The target is large ribosomal subunit protein uL29 from the Bacteroidota/Chlorobiota group: MKARKAEDLRGLPTHELDTFLKESEENVTRLRFQLTLGQLQDTSSIRTLRKDIARMKTILQERKNNAN

Starting antibody Fv, numbered sequentially along each chain: VH: EVQLVESGGGLVQPGGSLRLSCAASGFDIFFFPVHWVRQAPGKGLEWVGLIDRFLGGQIYDPKFQDRATISADNSKNTAYLQMNSLRAEDTAVYYCARLSRSGDTYWGQGTLVTVSS VL: DIQMTQSPSSLSASVGDRVTITCRASRDVGNYLNWYQQKPGKAPKVLIYYANYLYEGVPSRFSGSGSGTDYTLTISSLQPEDFATYYCLQNYDPILTFGQGTKVEIK

Folding the sequences together gives this model.
């Protein structure tokens, strides 16, 4: 999974982006649990997903600032 | 509103193929995985697989992996399930669904595939 | 794959009874477990997610409990509309698996 999806994320309407952010944060929680148990083979996926989460938060803040 | 609508069910001969469509509205299937679940008459729910376009892949239950293909056309916001080499045991109602770990769950109405023996 | 075993396969109960249904996973699913209700001819609907969170609009007589490999759905006072089949689903693993279902019949 690559963290080059900022342009794709910007195309998502705000309510869907909020939902996708929530689901992505829950996914990080699950992956961290699997990592703690030694079950996660691709540990780089957590880092990549965190970058996507940060981008979503940035986009949402930009939209809030631009909403007048 | 979020909706999923399956189509393409019907009568199929043994050894044939099913090709089902799942038209989604109210959400973008590029970001939210679409799942396929089936239910034989009088039997329980059986997960077939999913497509996740954001993460770039399909995942299948191993029992279907050799004969099932899940695909999507984002321009139509539609996912597809193709299964080959059908047998009588593949007779089922096939659902598409959005199954979230956050509790949001949306199911289509289902489409019946009957494989005559 | 994570195997999910529900018990009982079926039960009969009276209106007002307390009903419990169990689901055992073949390994720890970290509370990534949902409960669904399905009535004949209808698609399933979610009751409980993440083991014990009640989905919006679901009556409070439904509750979920458990952790690790052992999970329970409880209906505190069975109502006529609760006649249905109930399924657990683990979504911990990339490959999702349902329990085989529990049919609840009202006497």
């Amino acid at each position: 999974m690559k963290a080059r999806k900022a342009e794709d994320l910007r195309g998502l309407p705000t309510h869907e982006l909020d939902t996708f952010l929530k689901e992505s944060e829950e996914n990080v929680t699950r992956l961290r649990f699997q990592l703690t148990l030694g079950q996660l083979q691709d540990t780089s996926s957590i880092r990549t997903l965190r970058k996507d989460i940060a981008r979503m938060k940035t986009i949402l803040q930009e939209r809030k600032n631009n909403a007048n | 509103e979020v909706q999923l609508v399956e189509s393409g069910g019907g009568l199929v001969q043994p050894g044939g193929s099913l090709r089902l469509s799942c038209a989604a509205s109210g959400f973008d299937i590029f970001f939210f995985p679409v799942h396929w679940v089936r239910q034989a008459p009088g039997k329980g729910l059986e997960w077939v697989g999913l497509i996740d376009r954001f993460l770039g892949g399909q995942i299948y239950d191993p029992k279907f992996q050799d004969r099932a293909t899940i695909s999507a056309d984002n321009s139509k916001n539609t996912a597809y399930l193709q299964m080959n080499s059908l047998r009588a045991e593949d007779t089922a109602v096939y659902y598409c669904a959005r199954l979230s770990r956050s509790g949001d769950t949306y199911w289509g109405q289902g489409t019946l595939v009957t494989v005559s023996s | 794959d994570i195997q999910m075993t529900q018990s009982p396969s079926s039960l009969s109960a009276s209106v007002g009874d307390r009903v419990t249904i169990t689901c055992r996973a073949s390994r720890d699913v970290g509370n990534y477990l949902n409960w669904y209700q399905q009535k004949p001819g209808k698609a399933p609907k979610v009751l409980i997610y993440y083991a014990n969170y009640l989905y919006e609009g679901v009556p409070s007589r439904f509750s979920g409990s458990g952790s690790g490999t052992d999970y329970t759905l409880t209906i505190s006072s069975l109502q006529p509309e609760d006649f249905a089949t109930y399924y657990c689903l683990q979504n911990y693993d990339p490959i999702l698996t349902f329990g085989q279902g529990t049919k609840v019949e009202i006497k």

All structures and outcomes described here are computed predictions, not measurements.

In trial 1, heavy p.Arg101Leu improves predicted target engagement over the starting design. In CDR-H3, the arginine sits close to the like charge of target Arg30. Leucine keeps the Arg30 packing, extends it to target Glu23, Glu26 and Asn27, and forms a backbone hydrogen bond to Glu23. Relief of repulsion and broader packing probably outweigh the losses, which include the salt bridge from heavy Arg98 to Glu23. This variant becomes the reference, the best design so far, on which further edits are made.

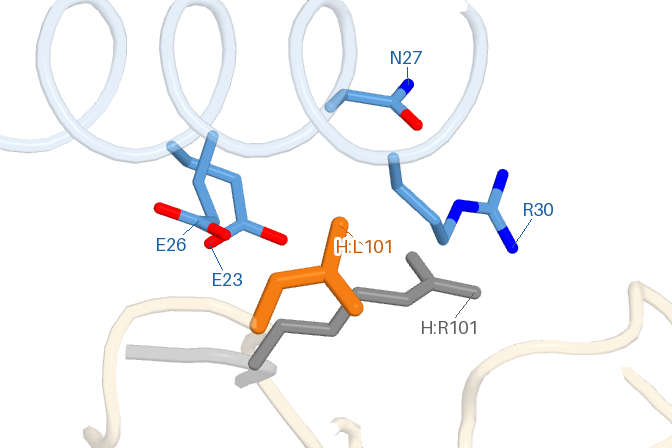
Heavy p.Arg101Leu, with the old side chain in gray, the new one in orange, and target Glu23, Glu26, Asn27 and Arg30 in blue. Dashes in these pictures mark polar contacts in a single prediction; the text counts only contacts that most of the models share.

In trial 2, predicted binding with heavy p.Asp28Glu/p.Phe30Lys holds. Within CDR-H1, position 28 loses its marginal contact with target Leu12 and Glu16, while position 30 exchanges packing against target Arg4 for a salt bridge with Asp8. The pair brings no net benefit and is not kept.

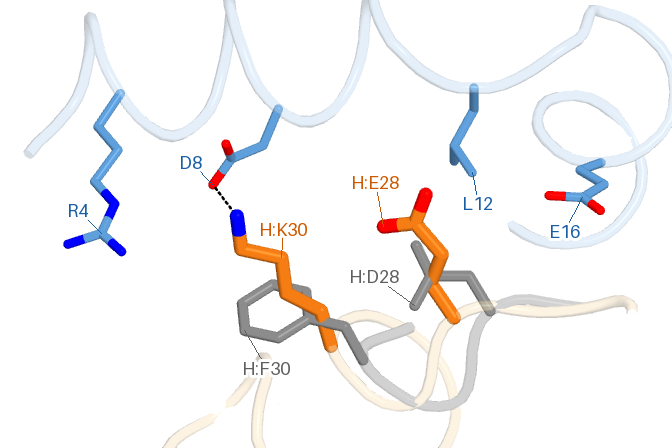
Heavy p.Asp28Glu/p.Phe30Lys with target Arg4, Asp8, Leu12 and Glu16.

In trial 3, the light p.Tyr92Leu variant is predicted to perform better than the reference. This CDR-L3 residue retains its backbone hydrogen bonds to target Arg30 and Gln34 and its packing against Phe33 and Gln34, but releases Gln39. Elsewhere, heavy Arg98 regains its salt bridge as the CDR-H3 backbone bonds shift. A smaller nonpolar side chain may fit better beside target Phe33, although the distant changes could also contribute. The edit is carried forward.

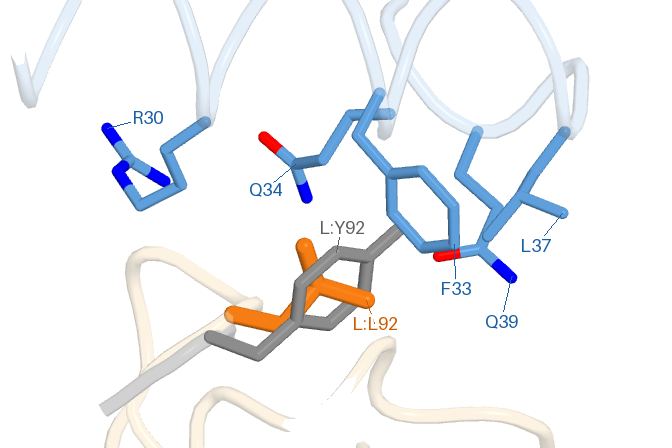
Light p.Tyr92Leu with target Arg30, Phe33, Gln34, Leu37 and Gln39.

In trial 4, light p.Asp93Val leaves modelled engagement comparable to the reference. Valine rests against target Gln34, which the aspartate only grazes, but light Leu92 loses its backbone bond to target Arg30 and heavy Arg98 loses its salt bridge. Gains and losses may cancel, and the aspartate stays.

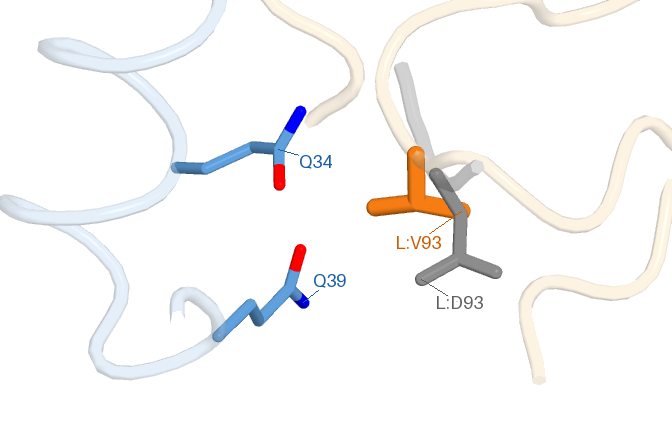
Light p.Asp93Val with target Gln34 and Gln39.

In trial 5, computed binding with heavy p.Ser102Arg is essentially unchanged. A CDR-H3 backbone hydrogen bond to target Glu26 gives way to packing along Lys22, Glu23 and Glu26. The added charge forms no salt bridge with either glutamate, and the edit is dropped.

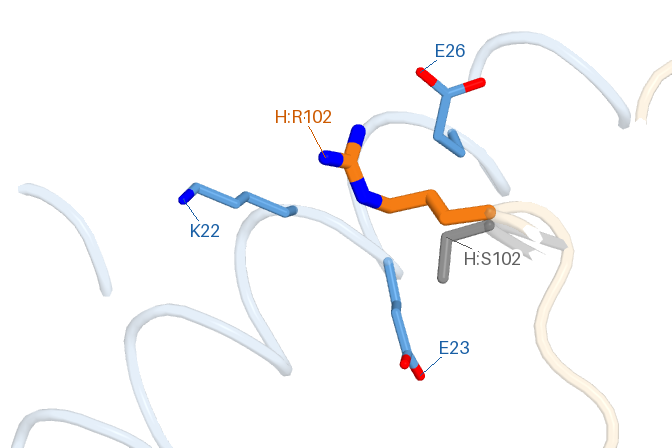
Heavy p.Ser102Arg with target Lys22, Glu23 and Glu26.

In trial 6, the heavy p.Asp28His variant is predicted to perform on par with the reference. Where aspartate merely brushes target Glu16, histidine hydrogen-bonds to it and lies against target Leu12. These added contacts do not explain the neutral result, and the reference stands.

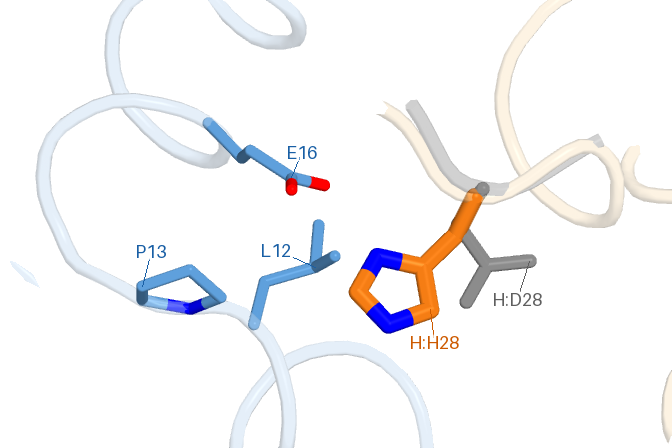
Heavy p.Asp28His with target Leu12, Pro13 and Glu16.

In trial 7, heavy p.Phe27Lys greatly reduces predicted engagement. The phenylalanine hardly reaches target Glu16, yet the lysine variant cannot be placed reliably on the target. An aromatic residue here commonly supports CDR-H1 from within, so a charge may disturb the loop that presents heavy Phe31 and Phe32. Phenylalanine is retained.

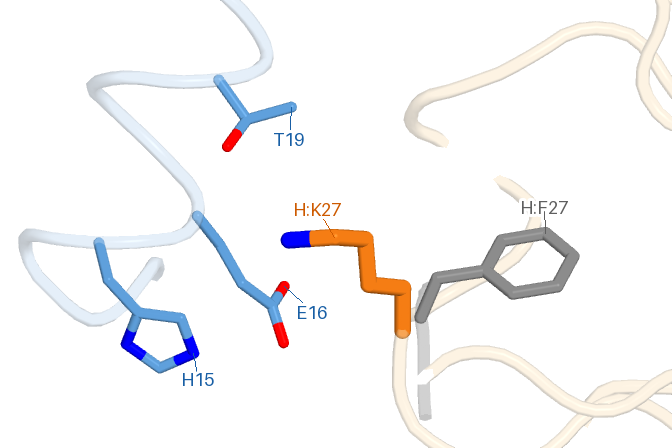
Heavy p.Phe27Lys, superposed on the reference pose, with target His15, Glu16 and Thr19.

In trial 8, binding with heavy p.Gly26Lys is expected to hold. At this edge of CDR-H1, glycine and lysine alike only skim target Glu16, and no salt bridge forms. The edit is not adopted.

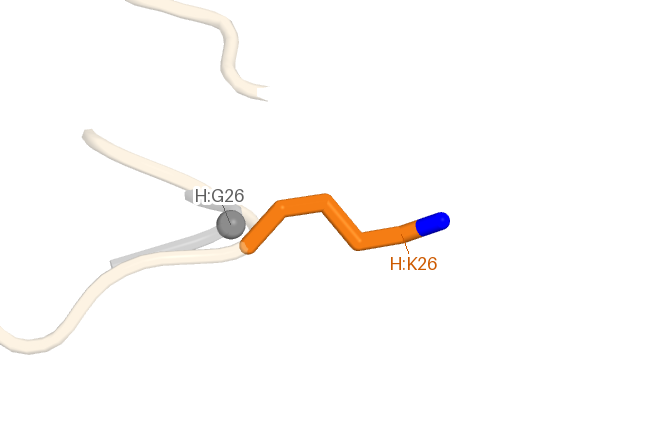
Heavy p.Gly26Lys, with no target residue near enough to be drawn.

In trial 9, the heavy p.Phe31Leu variant roughly matches the reference in predicted binding. Leucine keeps the contacts with target Leu12 and Phe20 and trades Asp8 and Leu9 for Glu16, while the heavy Arg98 salt bridge is lost. This largely hydrophobic patch apparently accepts an aliphatic side chain too, but the reference remains as it is.

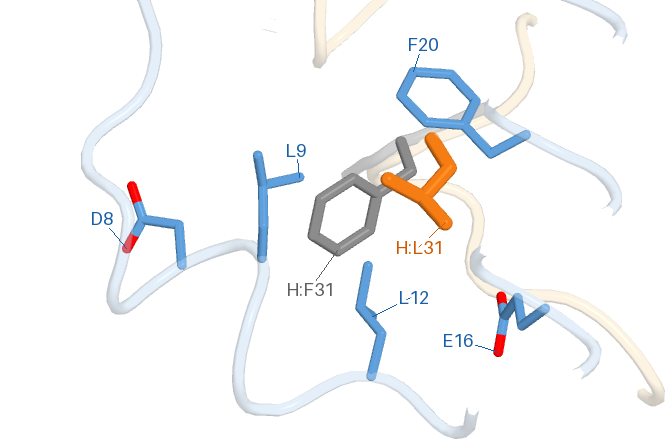
Heavy p.Phe31Leu with target Asp8, Leu9, Leu12, Glu16 and Phe20.

In trial 10, heavy p.Phe54Tyr/light p.Pro94Thr improves computed engagement relative to the reference. In CDR-H2, tyrosine gives up target Lys5 and Leu9, keeps Phe20 and Asp52, and adds packing against Leu49 and a hydrogen bond to Asp52. Light position 94 remains at the fringe of target Arg30 and Gln34. Heavy Leu55 also gains contact with target Ser45, and light Arg27 hydrogen-bonds to target Gln39. Pairing a hydroxyl with a carboxylate is a plausible source of the gain, but the two edits are not tested separately. Both are carried forward.

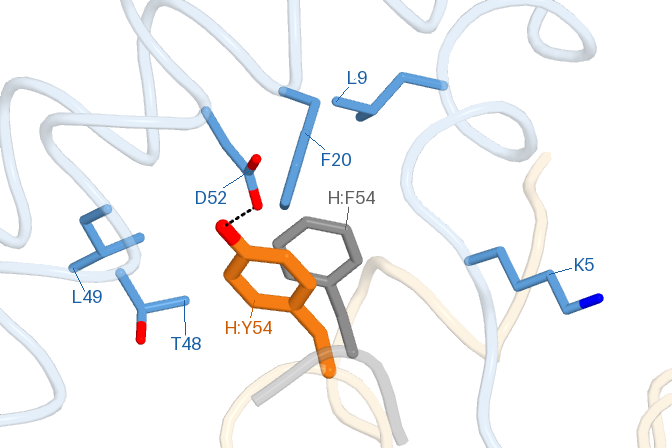
Heavy p.Phe54Tyr with target Lys5, Leu9, Phe20, Thr48, Leu49 and Asp52.

In trial 11, predicted binding with heavy p.Tyr54Phe/light p.Tyr32Ala worsens sharply. Heavy position 54 loses its hydrogen bond to target Asp52 and its contact with Leu49. In CDR-L1, tyrosine lies against target Arg30 and hydrogen-bonds to its backbone, whereas alanine makes no lasting contact. Two separate anchors seem to weaken at once, so the loss cannot be assigned to either alone. Neither edit is kept.

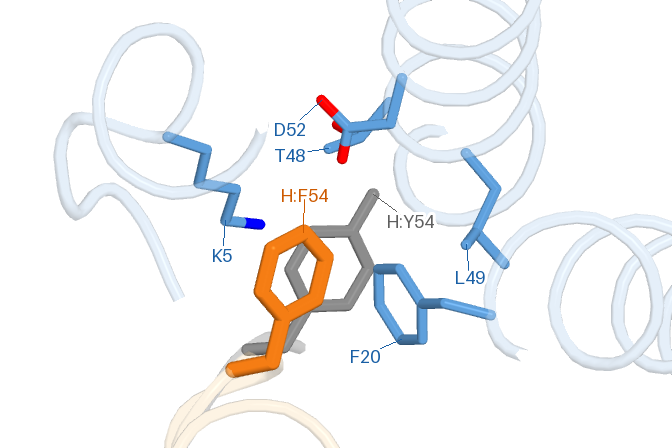
Heavy p.Tyr54Phe with target Lys5, Phe20, Thr48, Leu49 and Asp52.

In trial 12, the heavy p.Phe30Tyr variant is modelled as performing on par with the reference. Packing against target Arg4 is replaced by a glancing contact with Asp8, suggesting that this packing contributes little. The edit is set aside.

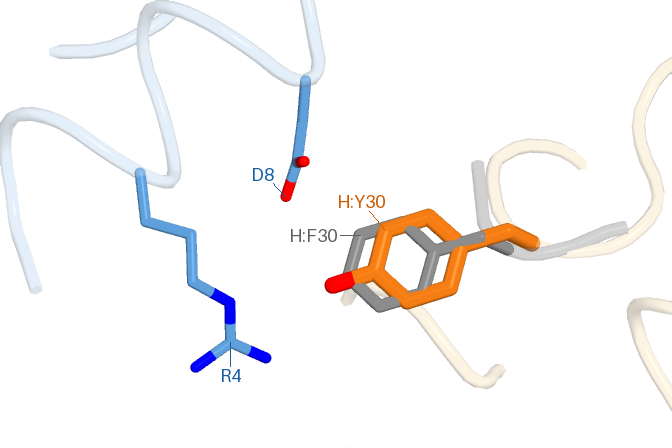
Heavy p.Phe30Tyr with target Arg4 and Asp8.

In trial 13, heavy p.Gly26Arg/p.Phe30Trp has little effect on predicted engagement. Arginine, like glycine, scarcely meets target Glu16, and tryptophan, despite its larger ring, makes less contact with target Arg4 than phenylalanine does. Light Arg27 also loses its bond to target Gln39. The reference is unchanged.

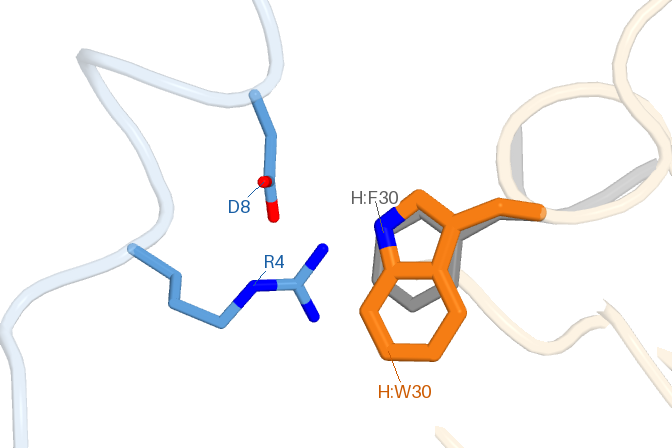
Heavy p.Phe30Trp with target Arg4 and Asp8.

In trial 14, modelled binding with heavy p.Gly26Arg alone holds. Contact with target Glu16 stays marginal, as with lysine, so the position is probably too peripheral for charge pairing. Glycine stays.

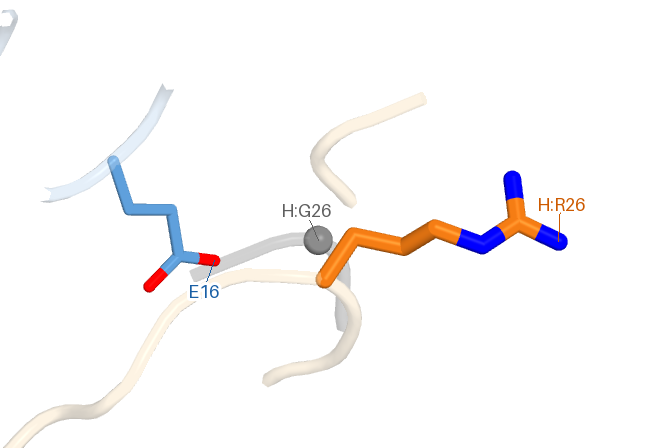
Heavy p.Gly26Arg with target Glu16.

In trial 15, the light p.Tyr32Leu variant is predicted to perform worse than the reference. Leucine preserves packing against target Arg30 but has no hydroxyl to bond with its backbone, and the link from light Arg27 to target Gln39 disappears. That link also vanishes without penalty in trial 13, so loss of the tyrosine's hydroxyl or ring is the likelier cause, consistent with the alanine-containing variant. The edit is discarded.

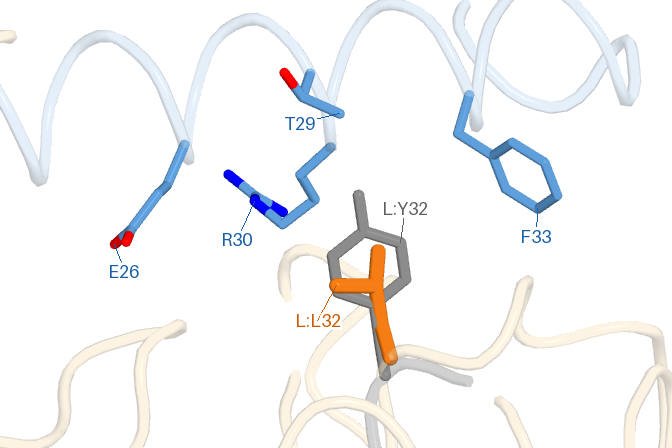
Light p.Tyr32Leu with target Glu26, Thr29, Arg30 and Phe33.

In trial 16, heavy p.Ser100Gly gives computed engagement comparable to the reference. Removing this CDR-H3 side chain loosens contact with target Glu23, which also loses its partners heavy Phe32 and Arg98. New backbone hydrogen bonds to Glu23 from heavy Leu101 and Ser102 may compensate. Serine is retained.

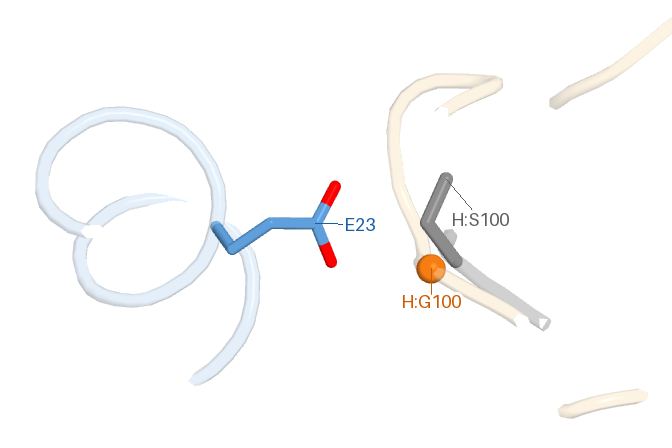
Heavy p.Ser100Gly with target Glu23.

The best design overall comes from trial 10, carries heavy p.Phe54Tyr/p.Arg101Leu and light p.Tyr92Leu/p.Pro94Thr, and is predicted to bind far better than the starting antibody: VH: EVQLVESGGGLVQPGGSLRLSCAASGFDIFFFPVHWVRQAPGKGLEWVGLIDRYLGGQIYDPKFQDRATISADNSKNTAYLQMNSLRAEDTAVYYCARLSLSGDTYWGQGTLVTVSS VL: DIQMTQSPSSLSASVGDRVTITCRASRDVGNYLNWYQQKPGKAPKVLIYYANYLYEGVPSRFSGSGSGTDYTLTISSLQPEDFATYYCLQNLDTILTFGQGTKVEIK

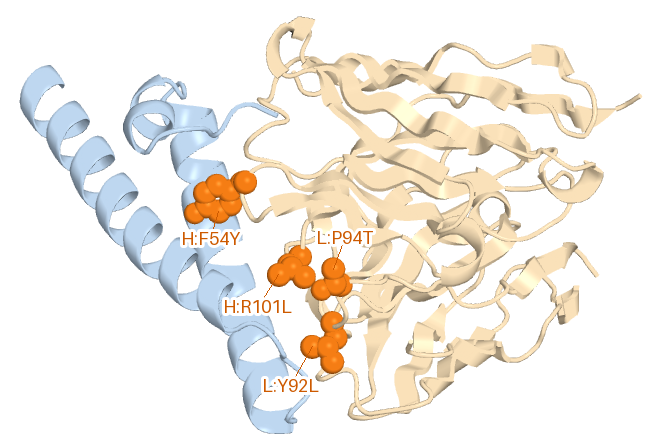
The final complex, with the target in pale blue, the binder in pale orange, and side chains that differ from the start as orange spheres.

On this mostly helical surface, the predictions favor nonpolar packing supported by well-placed hydrogen bonds. Around target Arg30, Phe33 and Gln34, they favor uncharged leucine at heavy 101, leucine at light 92, and tyrosine at light 32, where it both packs and bonds to the target backbone. Around target Phe20, heavy 31, 32 and 54 carry the interface. Heavy 31 accepts phenylalanine or leucine, heavy Phe32 is never varied, and heavy Tyr54, favored in combination with light Thr94, adds a hydrogen bond to target Asp52. Between these patches, target Glu23 can be served by either heavy Arg98 or the CDR-H3 backbone.

The predictions argue against a positive charge beside target Arg30, against lysine in place of heavy Phe27, and against giving up light Tyr32. They show no benefit from the charges or bulk tried at the peripheral heavy positions 26, 28 and 30, even where new contacts appear.